Client: The binder covers a loop-rich face of the target, where one loop holds a cysteine and a neighbouring loop offers a phenylalanine between charged and greasy residues. The target is a thioredoxin-like fold domain-containing protein from Ignavibacteria, and the binder is a nanobody. Both are numbered sequentially along the chains shown.
Target sequence: MNIILLITNHCNACARAREQLKDIQSNNPEINADIRHINSFEDKRIFITPAWIVNGELFAYGDIDRDKLISKTKLRKNAVH
Starting binder sequence: QVQLVESGGGLVQAGGSLKVSCAASGRISSSIIMAWFRQAPGKEREFVSGISWDGITVYADSVKGRFTISRDNTKNTVSLQMDSLKPEDTAVYYCAANNRPYASYDELRNADYWGQGTQVTVSS

Co-folded model of the target and the binder:
Amino acid sequence: MNIILLITNHCNACARAREQLKDIQSNNPEINADIRHINSFEDKRIFITPAWIVNGELFAYGDIDRDKLISKTKLRKNAVH
Amino acid sequence: QVQLVESGGGLVQAGGSLKVSCAASGRISSSIIMAWFRQAPGKEREFVSGISWDGITVYADSVKGRFTISRDNTKNTVSLQMDSLKPEDTAVYYCAANNRPYASYDELRNADYWGQGTQVTVSS
């Protein structure tokens, strides 16, 4: 699974999203994650931050819904092993 | 400066449709992002839909598939077509604008320009 988190500077919602990503990765260390500024992202259809790109597709804006993410991606719950 | 004026609100029965519009005037950037927010009594103002300067749209999950945002850059208007209305859609609908090609949710919630709002009431 690949997650790209798009952010802007001076963004409180982006700071929360970074913490949410850190928590997700701690429970699922196989996840590849990349945090990018939205200006560097090629798909200009995405214009709101934070934006969660999961496996190349826009999944959500704002705070991540972990139950929705798990149900759509069959992500492991609570355990690395 | 940018001035925003909403219109088209009203009373409609559940399952019905209504269109609200927002006219923008003043110094409008070609990079302007426009959005709709709504606020029901006793609740925080919530994001409904947004549209970029080149017409790319985004919707809150609660309205996706029922609401359609559009813009007419020649008239500097943004419209929100609301179909399959529910009593839970009852709120004051606000037009908001930022003169930038992108925004954080924080920036959208605290947009540079706001209209006065238009009341939408959906009866059961």
What holds the two together at the start?

Consultant: Everything here, structures and outcomes alike, is computed by a structure prediction model and untested by experiment. In the model, the target's Phe47 is central: the binder's Ile33 (CDR1), Ser52 and Val58 (CDR2) and Tyr102 (CDR3) all touch it. Tyr102 also reaches Thr8, His37, Ile38 and Asn39, with a hydrogen bond to Asn39. Ala103 pairs backbone to backbone with Phe47 and Thr49, and Tyr105 does so with Thr49. Ser104 touches Cys11, Ile56 lies against Arg45, and Asp106 hydrogen-bonds to the backbone of Asn12 and Ala13. This design is the first reference.

Client: Take serine 104 to glutamine, in CDR3. Is the candidate a worse binder than the reference?

Consultant: Yes, it is predicted to bind worse, so the reference stays. Ser104 makes a small contact with the target's Cys11. Gln104 is longer and still polar, but its position isn't modelled with confidence, so the contacts can't explain the drop.

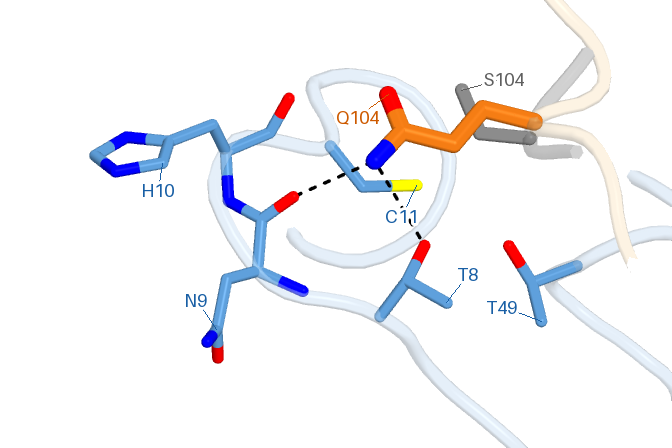
Serine 104 to glutamine, old side chain gray and new one orange, with target residues Thr8, Asn9, His10, Cys11 and Thr49 in blue. These views use one predicted model apiece and draw its polar contacts as dashes; the text follows the consensus of the predictions, so the two can differ.

Client: Next, a CDR3 pair: tyrosine 102 to asparagine with serine 104 to phenylalanine. How would you categorise it?

Consultant: Affinity-reducing, by prediction, and the reference is unchanged. Tyr102 spreads over Thr8, His37, Ile38, Asn39 and Phe47 of the target. Neither new side chain is placed reliably. One likely factor is that asparagine is too small and polar to replace the ring against Ile38 and Phe47, though the pair can't be separated.

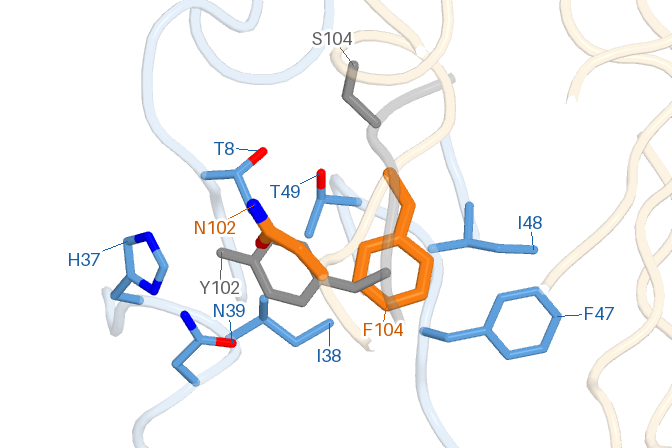
Tyrosine 102 to asparagine and serine 104 to phenylalanine, beside target residues Thr8, His37, Ile38, Asn39, Phe47, Ile48 and Thr49.

Client: What verdict would you give glycine 50 to tyrosine in CDR2 together with proline 101 to isoleucine in CDR3?

Consultant: Unfavourable; modelled binding goes down, and the reference holds. Gly50 and Pro101 each sit at the edge of the target's Phe47, with little contact. Both replacements are bulkier, which may crowd that spot, but neither has a trustworthy position in the model.

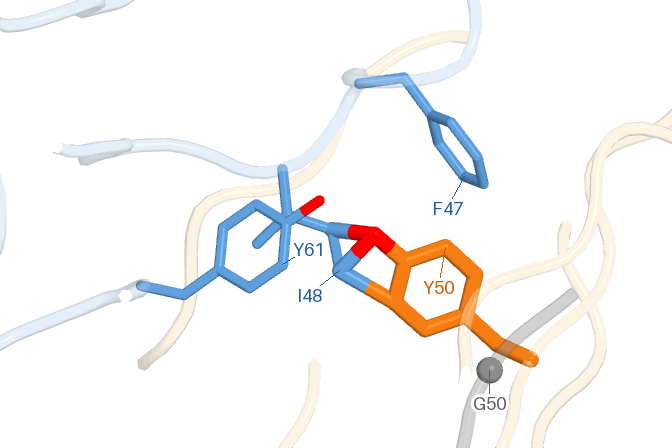
Glycine 50 to tyrosine, near target residues Phe47, Ile48 and Tyr61.

Client: Now two CDR2 mutations, serine 52 to asparagine and isoleucine 56 to glycine. Is the candidate an upgrade over the reference?

Consultant: Yes, a large predicted upgrade, and it becomes the new reference. Asn52 keeps the touch on Phe47 that Ser52 had, and its side chain adds a hydrogen bond to the backbone of the target's Lys44. Gly56 gives up most of Ile56's contact with Arg45. Nearby, the binder's Asp54 now meets Lys44, a sensible match of opposite charges. Asp106 loses its hydrogen bonds to Asn12 and Ala13. The two mutations came together, so neither can claim the gain.

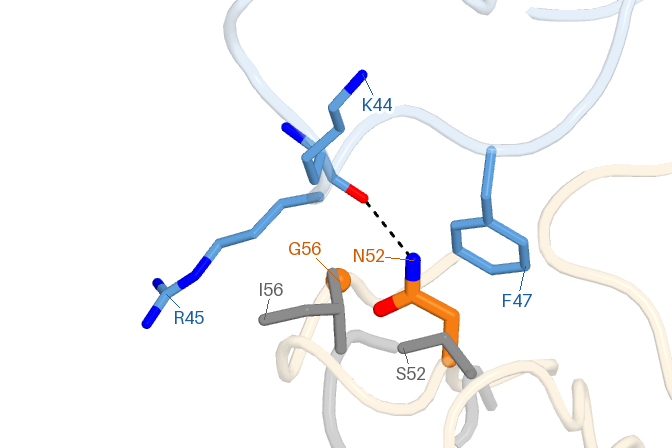
Serine 52 to asparagine and isoleucine 56 to glycine, beside target residues Lys44, Arg45 and Phe47.

Client: I need a candidate at least as good as that reference. Does glycine 56 to asparagine clear the bar?

Consultant: No, it is predicted to fall short, and Gly56 stays. Asn56 makes fuller contact with the target's Arg45 and Phe47, and Asp106 regains its hydrogen bonds to Asn12 and Ala13. Yet Asn52 loses its hydrogen bond to Lys44, and Asp54 loses its contact there. The likely reading is that a side chain at 56 disturbs its more useful neighbours.

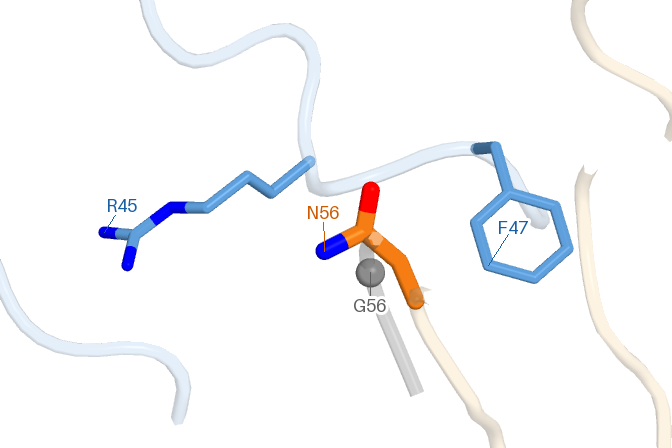
Glycine 56 to asparagine, beside target residues Arg45 and Phe47.

Client: In CDR3, alanine 103 to asparagine. Does that make a worse binder than the reference?

Consultant: Yes, binding is expected to be worse, so alanine remains. The contacts don't say why: residue 103 still pairs through its backbone with the target's Phe47 and Thr49, and Asp106 even gains a hydrogen bond to the backbone of Asn12.

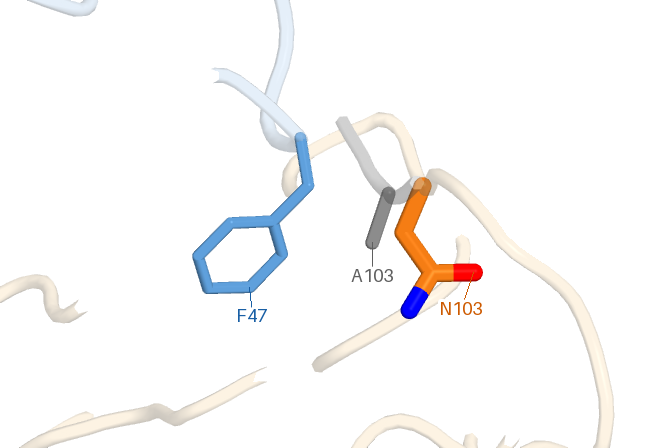
Alanine 103 to asparagine, beside target residue Phe47.

Client: Categorise this pair: glycine 56 to phenylalanine in CDR2 and tyrosine 102 to phenylalanine in CDR3.

Consultant: Strongly affinity-reducing, on the predictions; the reference stands. Phe56 lies on the target's Lys44 and Arg45, while Asp54 loses Lys44. Phe102 still covers Ile38 and Phe47 but no longer touches Thr8, His37 or Asn39. A greasy ring against two positive charges is probably a poor exchange for Asp54's contact, but the pair hides each mutation's share.

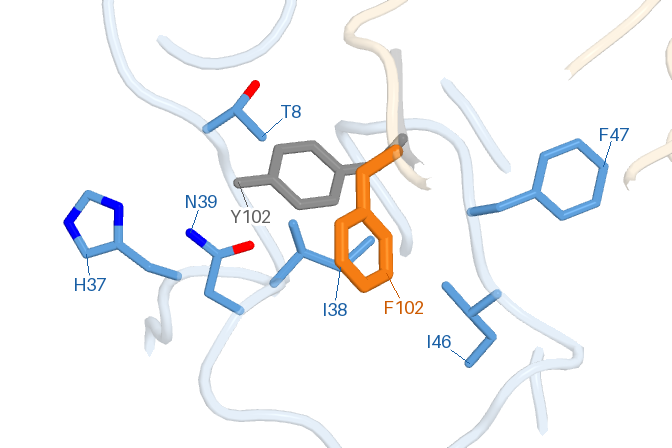
Tyrosine 102 to phenylalanine, beside target residues Thr8, His37, Ile38, Asn39, Ile46 and Phe47.

Client: And your verdict on aspartate 54 to leucine in CDR2 with serine 104 to lysine in CDR3?

Consultant: Unfavourable; predicted binding drops a long way, and the reference is kept. Asp54 faces the target's Lys44, and Ser104 touches Cys11. Leucine has neither charge nor polarity to offer a lysine, which may contribute. Neither new side chain is confidently placed, so the split is unknown.

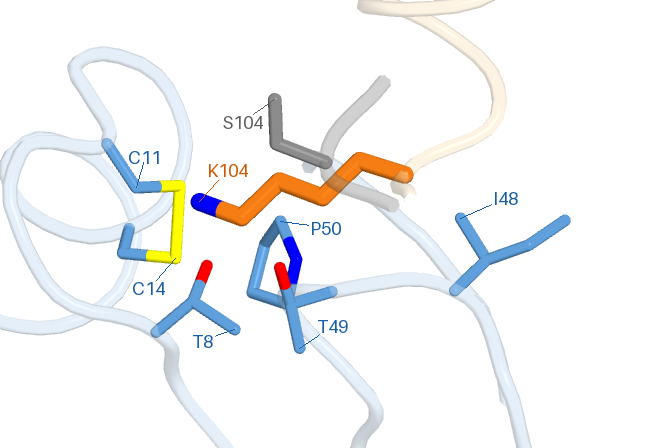
Serine 104 to lysine, laid onto the earlier design's pose, near target residues Thr8, Cys11, Cys14, Ile48, Thr49 and Pro50.

Client: Is asparagine 52 back to serine, combined with glycine 56 to asparagine, an upgrade over the reference?

Consultant: No, it is a large predicted downgrade, and the reference doesn't change. Ser52 still touches the target's Phe47 but lacks the hydrogen bond to Lys44's backbone. Asn56 rests on Arg45 and Phe47, and Asp54 again loses Lys44. Asn56 alone also cost the Lys44 contacts, so the serine's own part isn't clear.

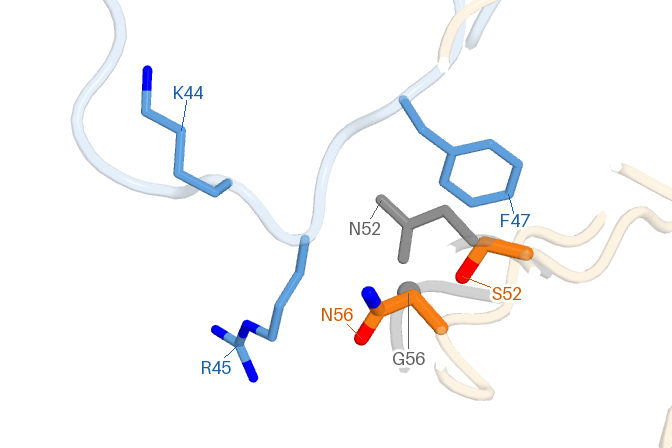
Asparagine 52 to serine and glycine 56 to asparagine, beside target residues Lys44, Arg45 and Phe47.

Client: Does glycine 56 to asparagine with tyrosine 102 to glycine at least match the reference?

Consultant: No, it falls well short in the predictions, and nothing carries forward. Tyr102 covers Thr8, His37, Ile38, Asn39 and Phe47 on the target. Glycine has no side chain to cover anything, a plausible part of the loss. Neither position is modelled with confidence, and Asn56 was already unfavourable alone.

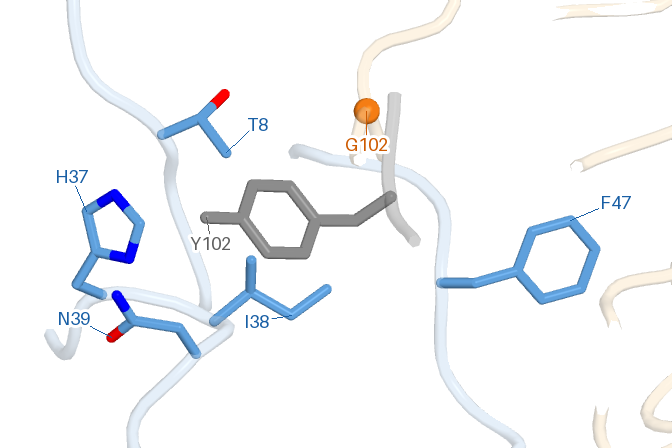
Tyrosine 102 to glycine, laid onto the earlier design's pose, near target residues Thr8, His37, Ile38, Asn39 and Phe47.

Client: Glycine 50 to tyrosine in CDR2, plus aspartate 106 to glutamine in CDR3. Is this a worse binder than the reference?

Consultant: Yes, much worse by prediction, so both original residues stay. In the reference, Gly50 only grazes the target's Phe47 and Asp106 only grazes Asn12. The mutations add bulk at 50 and remove a negative charge at 106, but with no reliable placement for either, the cause stays open.

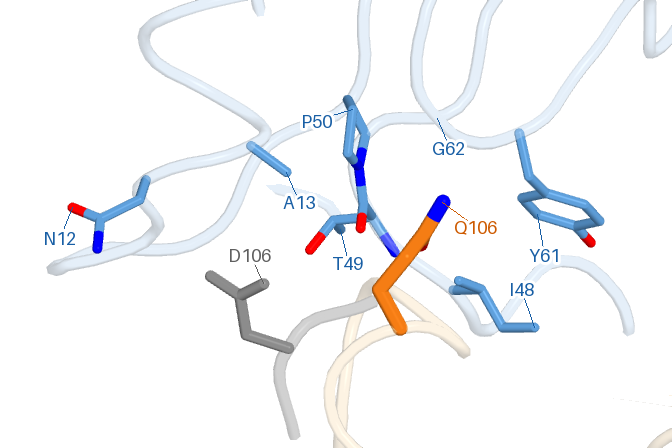
Aspartate 106 to glutamine, laid onto the earlier design's pose, near target residues Asn12, Ala13, Ile48, Thr49, Pro50, Tyr61 and Gly62.

Client: Try serine 104 to glutamine again, now with Asn52 and Gly56 in place. How do you categorise it?

Consultant: Affinity-enhancing, as predicted, and it becomes the new reference. Gln104 keeps Ser104's contact with the target's Cys11, and its side chain adds hydrogen bonds to Thr8 and to the backbone of Asn9 and His10. Asp106 also forms a salt bridge with Arg16. Glutamine's longer polar side chain probably suits this polar loop. Why it fails in the starting design isn't explained by the contacts.

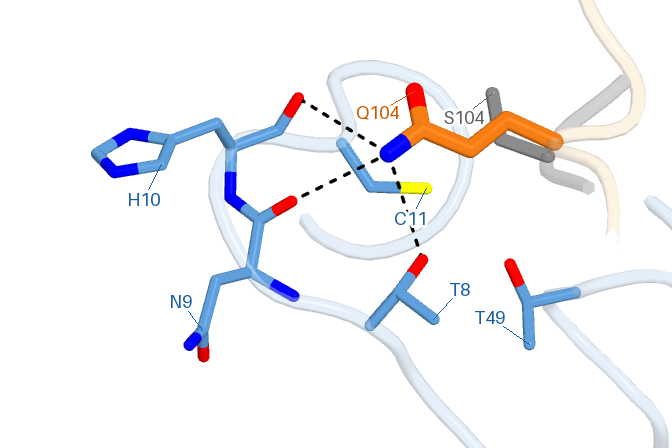
Serine 104 to glutamine, beside target residues Thr8, Asn9, His10, Cys11 and Thr49.

Client: What is the verdict on alanine 103 to leucine with tyrosine 105 to aspartate, both in CDR3?

Consultant: Neutral; predicted binding is flat, and the reference is retained. Leu103 keeps the backbone pairing with the target's Phe47 and Thr49. Asp105 keeps its backbone bond to Thr49 and its touch on Gly62, but loses Tyr105's contact with Ile48 and Tyr61. The preserved backbone pairing may be why so little changes, though two opposing effects could also cancel.

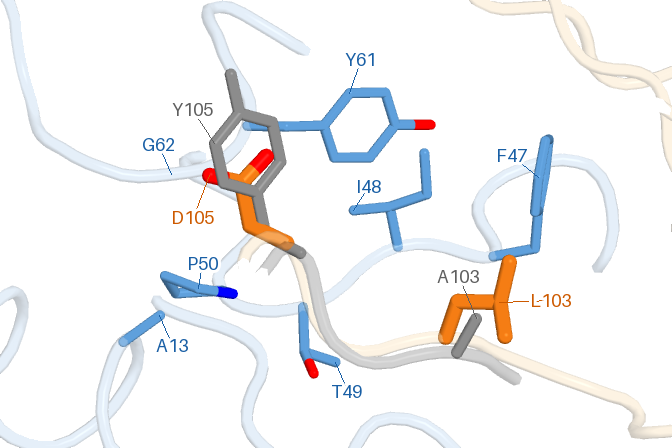
Alanine 103 to leucine and tyrosine 105 to aspartate, beside target residues Ala13, Phe47, Ile48, Thr49, Pro50, Tyr61 and Gly62.

Client: Is aspartate 54 to glutamine, together with tyrosine 102 to leucine, an upgrade?

Consultant: Yes, a predicted upgrade, and it is the new reference. Gln54 keeps Asp54's contacts with the target's Lys44 and Arg45, without the charge. Leu102 gives up Thr8 but still covers Ile38 and Phe47, where a greasy side chain fits well. The contacts don't show where the gain comes from, and the credit can't be divided.

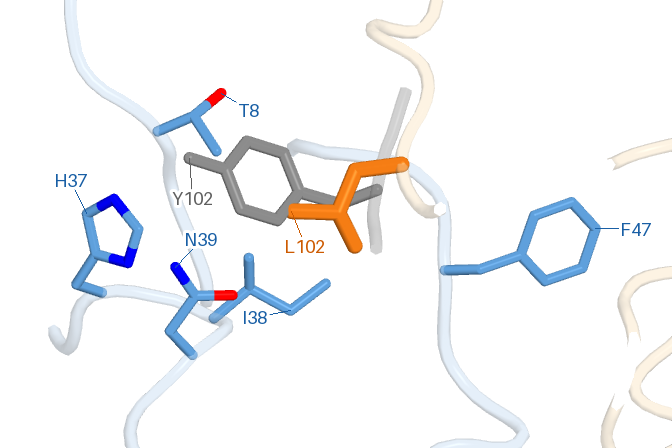
Tyrosine 102 to leucine, beside target residues Thr8, His37, Ile38, Asn39 and Phe47.

Client: Does aspartate 106 to asparagine in CDR3 hold the level of this reference?

Consultant: No, it is predicted to fall far short, so aspartate stays. Asp106 forms a salt bridge with the target's Arg16. Asn106 has no charge to offer and merely grazes Ala13. As the only mutation here, it makes the lost salt bridge the likely cause.

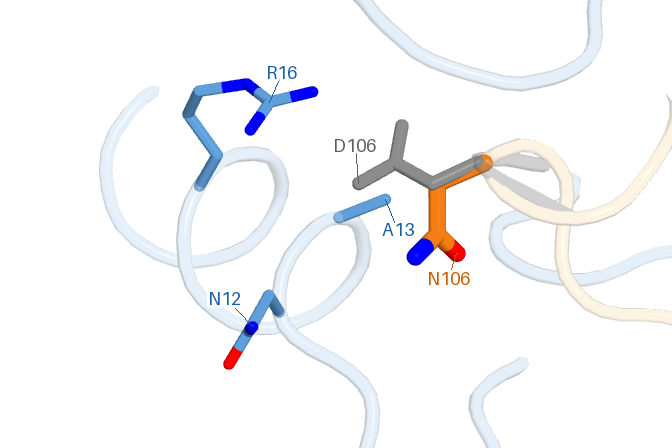
Aspartate 106 to asparagine, beside target residues Asn12, Ala13 and Arg16.

Client: Glycine 56 to asparagine once more, on the current reference. Is it a worse binder?

Consultant: Yes, far worse in the predictions, and Gly56 is kept. Asn56 again gains contact with the target's Arg45 and Phe47. In return, Asn52 loses its hydrogen bond to Lys44's backbone, and Gln54 loses both Lys44 and Arg45. As before, the neighbours' losses probably outweigh the local gain.

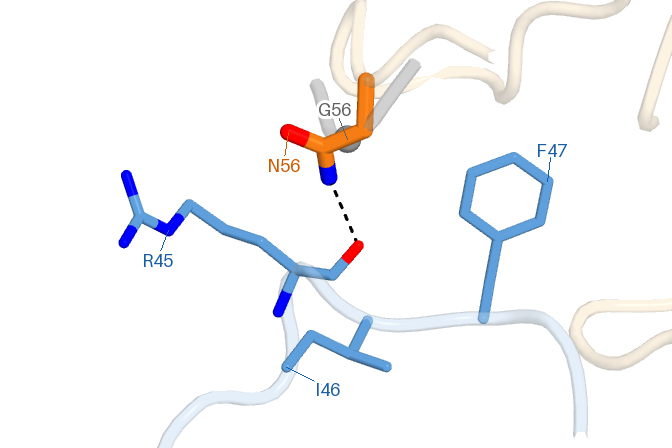
Glycine 56 to asparagine, beside target residues Arg45, Ile46 and Phe47.

Client: Categorise glycine 56 to glutamate with valine 58 to phenylalanine, both in CDR2.

Consultant: Affinity-reducing by a wide predicted margin; the reference holds. Glu56 meets the target's Arg45 and Phe47, and Phe58 adds Phe47 to Val58's contacts with Ile48 and Tyr61. The binder's Asp61 even gains a salt bridge with the target's Lys68. But Asn52 and Gln54 lose the same contacts as with Asn56, so opposite charge at 56 doesn't appear to compensate. Phe58's share is unknown.

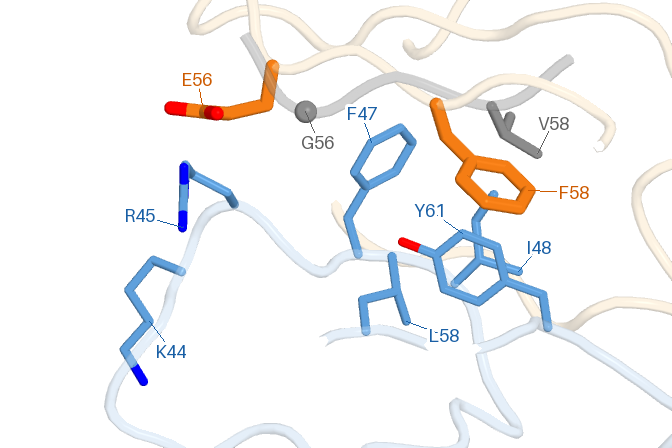
Glycine 56 to glutamate and valine 58 to phenylalanine, beside target residues Lys44, Arg45, Phe47, Ile48, Leu58 and Tyr61.

Client: Your verdict on asparagine 52 to glutamine with glutamine 54 to tryptophan?

Consultant: Unfavourable; expected binding falls sharply, and the reference is unchanged. Asn52 bonds to Lys44's backbone and touches Phe47, while Gln54 lies along Lys44 and Arg45. A large, mostly greasy tryptophan may suit those two charged residues poorly, but neither new side chain is placed with confidence.

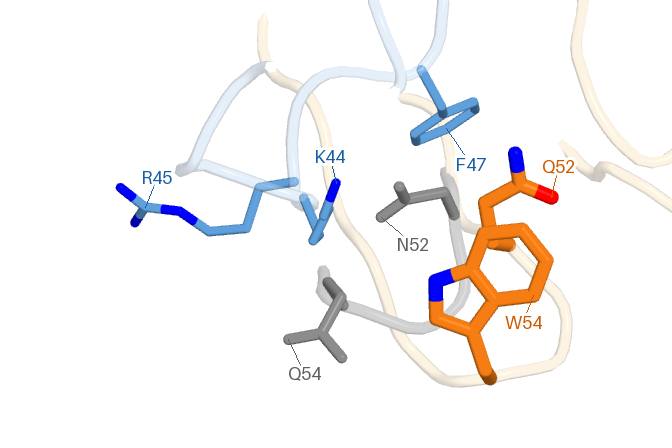
Asparagine 52 to glutamine and glutamine 54 to tryptophan, beside target residues Lys44, Arg45 and Phe47.

Client: Which design is the overall best, then?

Consultant: The last reference, which carries Asn52, Gln54, Gly56, Leu102 and Gln104 and is predicted to bind far better than the start.
Final binder sequence: QVQLVESGGGLVQAGGSLKVSCAASGRISSSIIMAWFRQAPGKEREFVSGINWQGGTVYADSVKGRFTISRDNTKNTVSLQMDSLKPEDTAVYYCAANNRPLAQYDELRNADYWGQGTQVTVSS

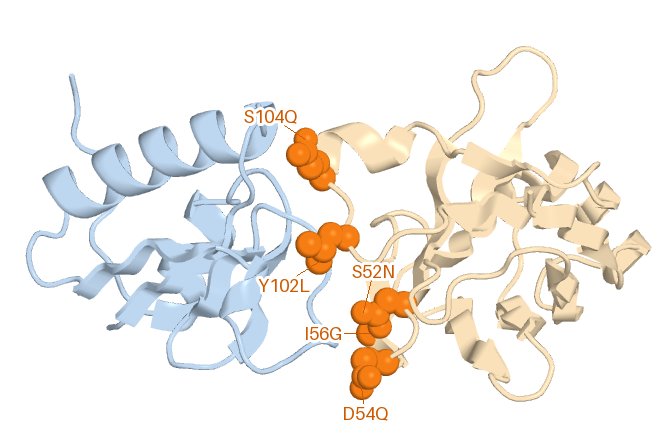
The whole final complex, target in pale blue and binder in pale orange, with the side chains that differ from the start as orange spheres.

Client: So what does this target want from a binder?

Consultant: The predictions favor a snug CDR2 and a CDR3 that combines backbone pairing, one greasy contact and one negative charge.

In CDR2, keep 56 as glycine: asparagine loses out alone on two references, and phenylalanine and glutamate fail in pairs. Position 52 favors asparagine, for Lys44's backbone and Phe47. Position 54 favors a polar side chain beside Lys44 and Arg45, aspartate or glutamine; leucine and tryptophan fail, though only in pairs. Bulk at 50 fares badly in both pairs that include it, and Val58 is best left alone.

In CDR3, 102 needs a side chain that covers Ile38 and Phe47. Leucine serves in the best design and tyrosine before it, while asparagine, glycine and phenylalanine appear only in losing pairs. Ala103 supplies backbone pairing to Phe47 and Thr49; asparagine there is unfavourable. Position 104 favors glutamine towards the Cys11 loop, but only once CDR2 is adapted. Position 105 seems more tolerant, judging by one neutral pair. Position 106 should stay aspartate, to meet Arg16.

Above all, avoid judging a mutation by its own new contacts: at 56, they repeatedly come at the neighbours' expense.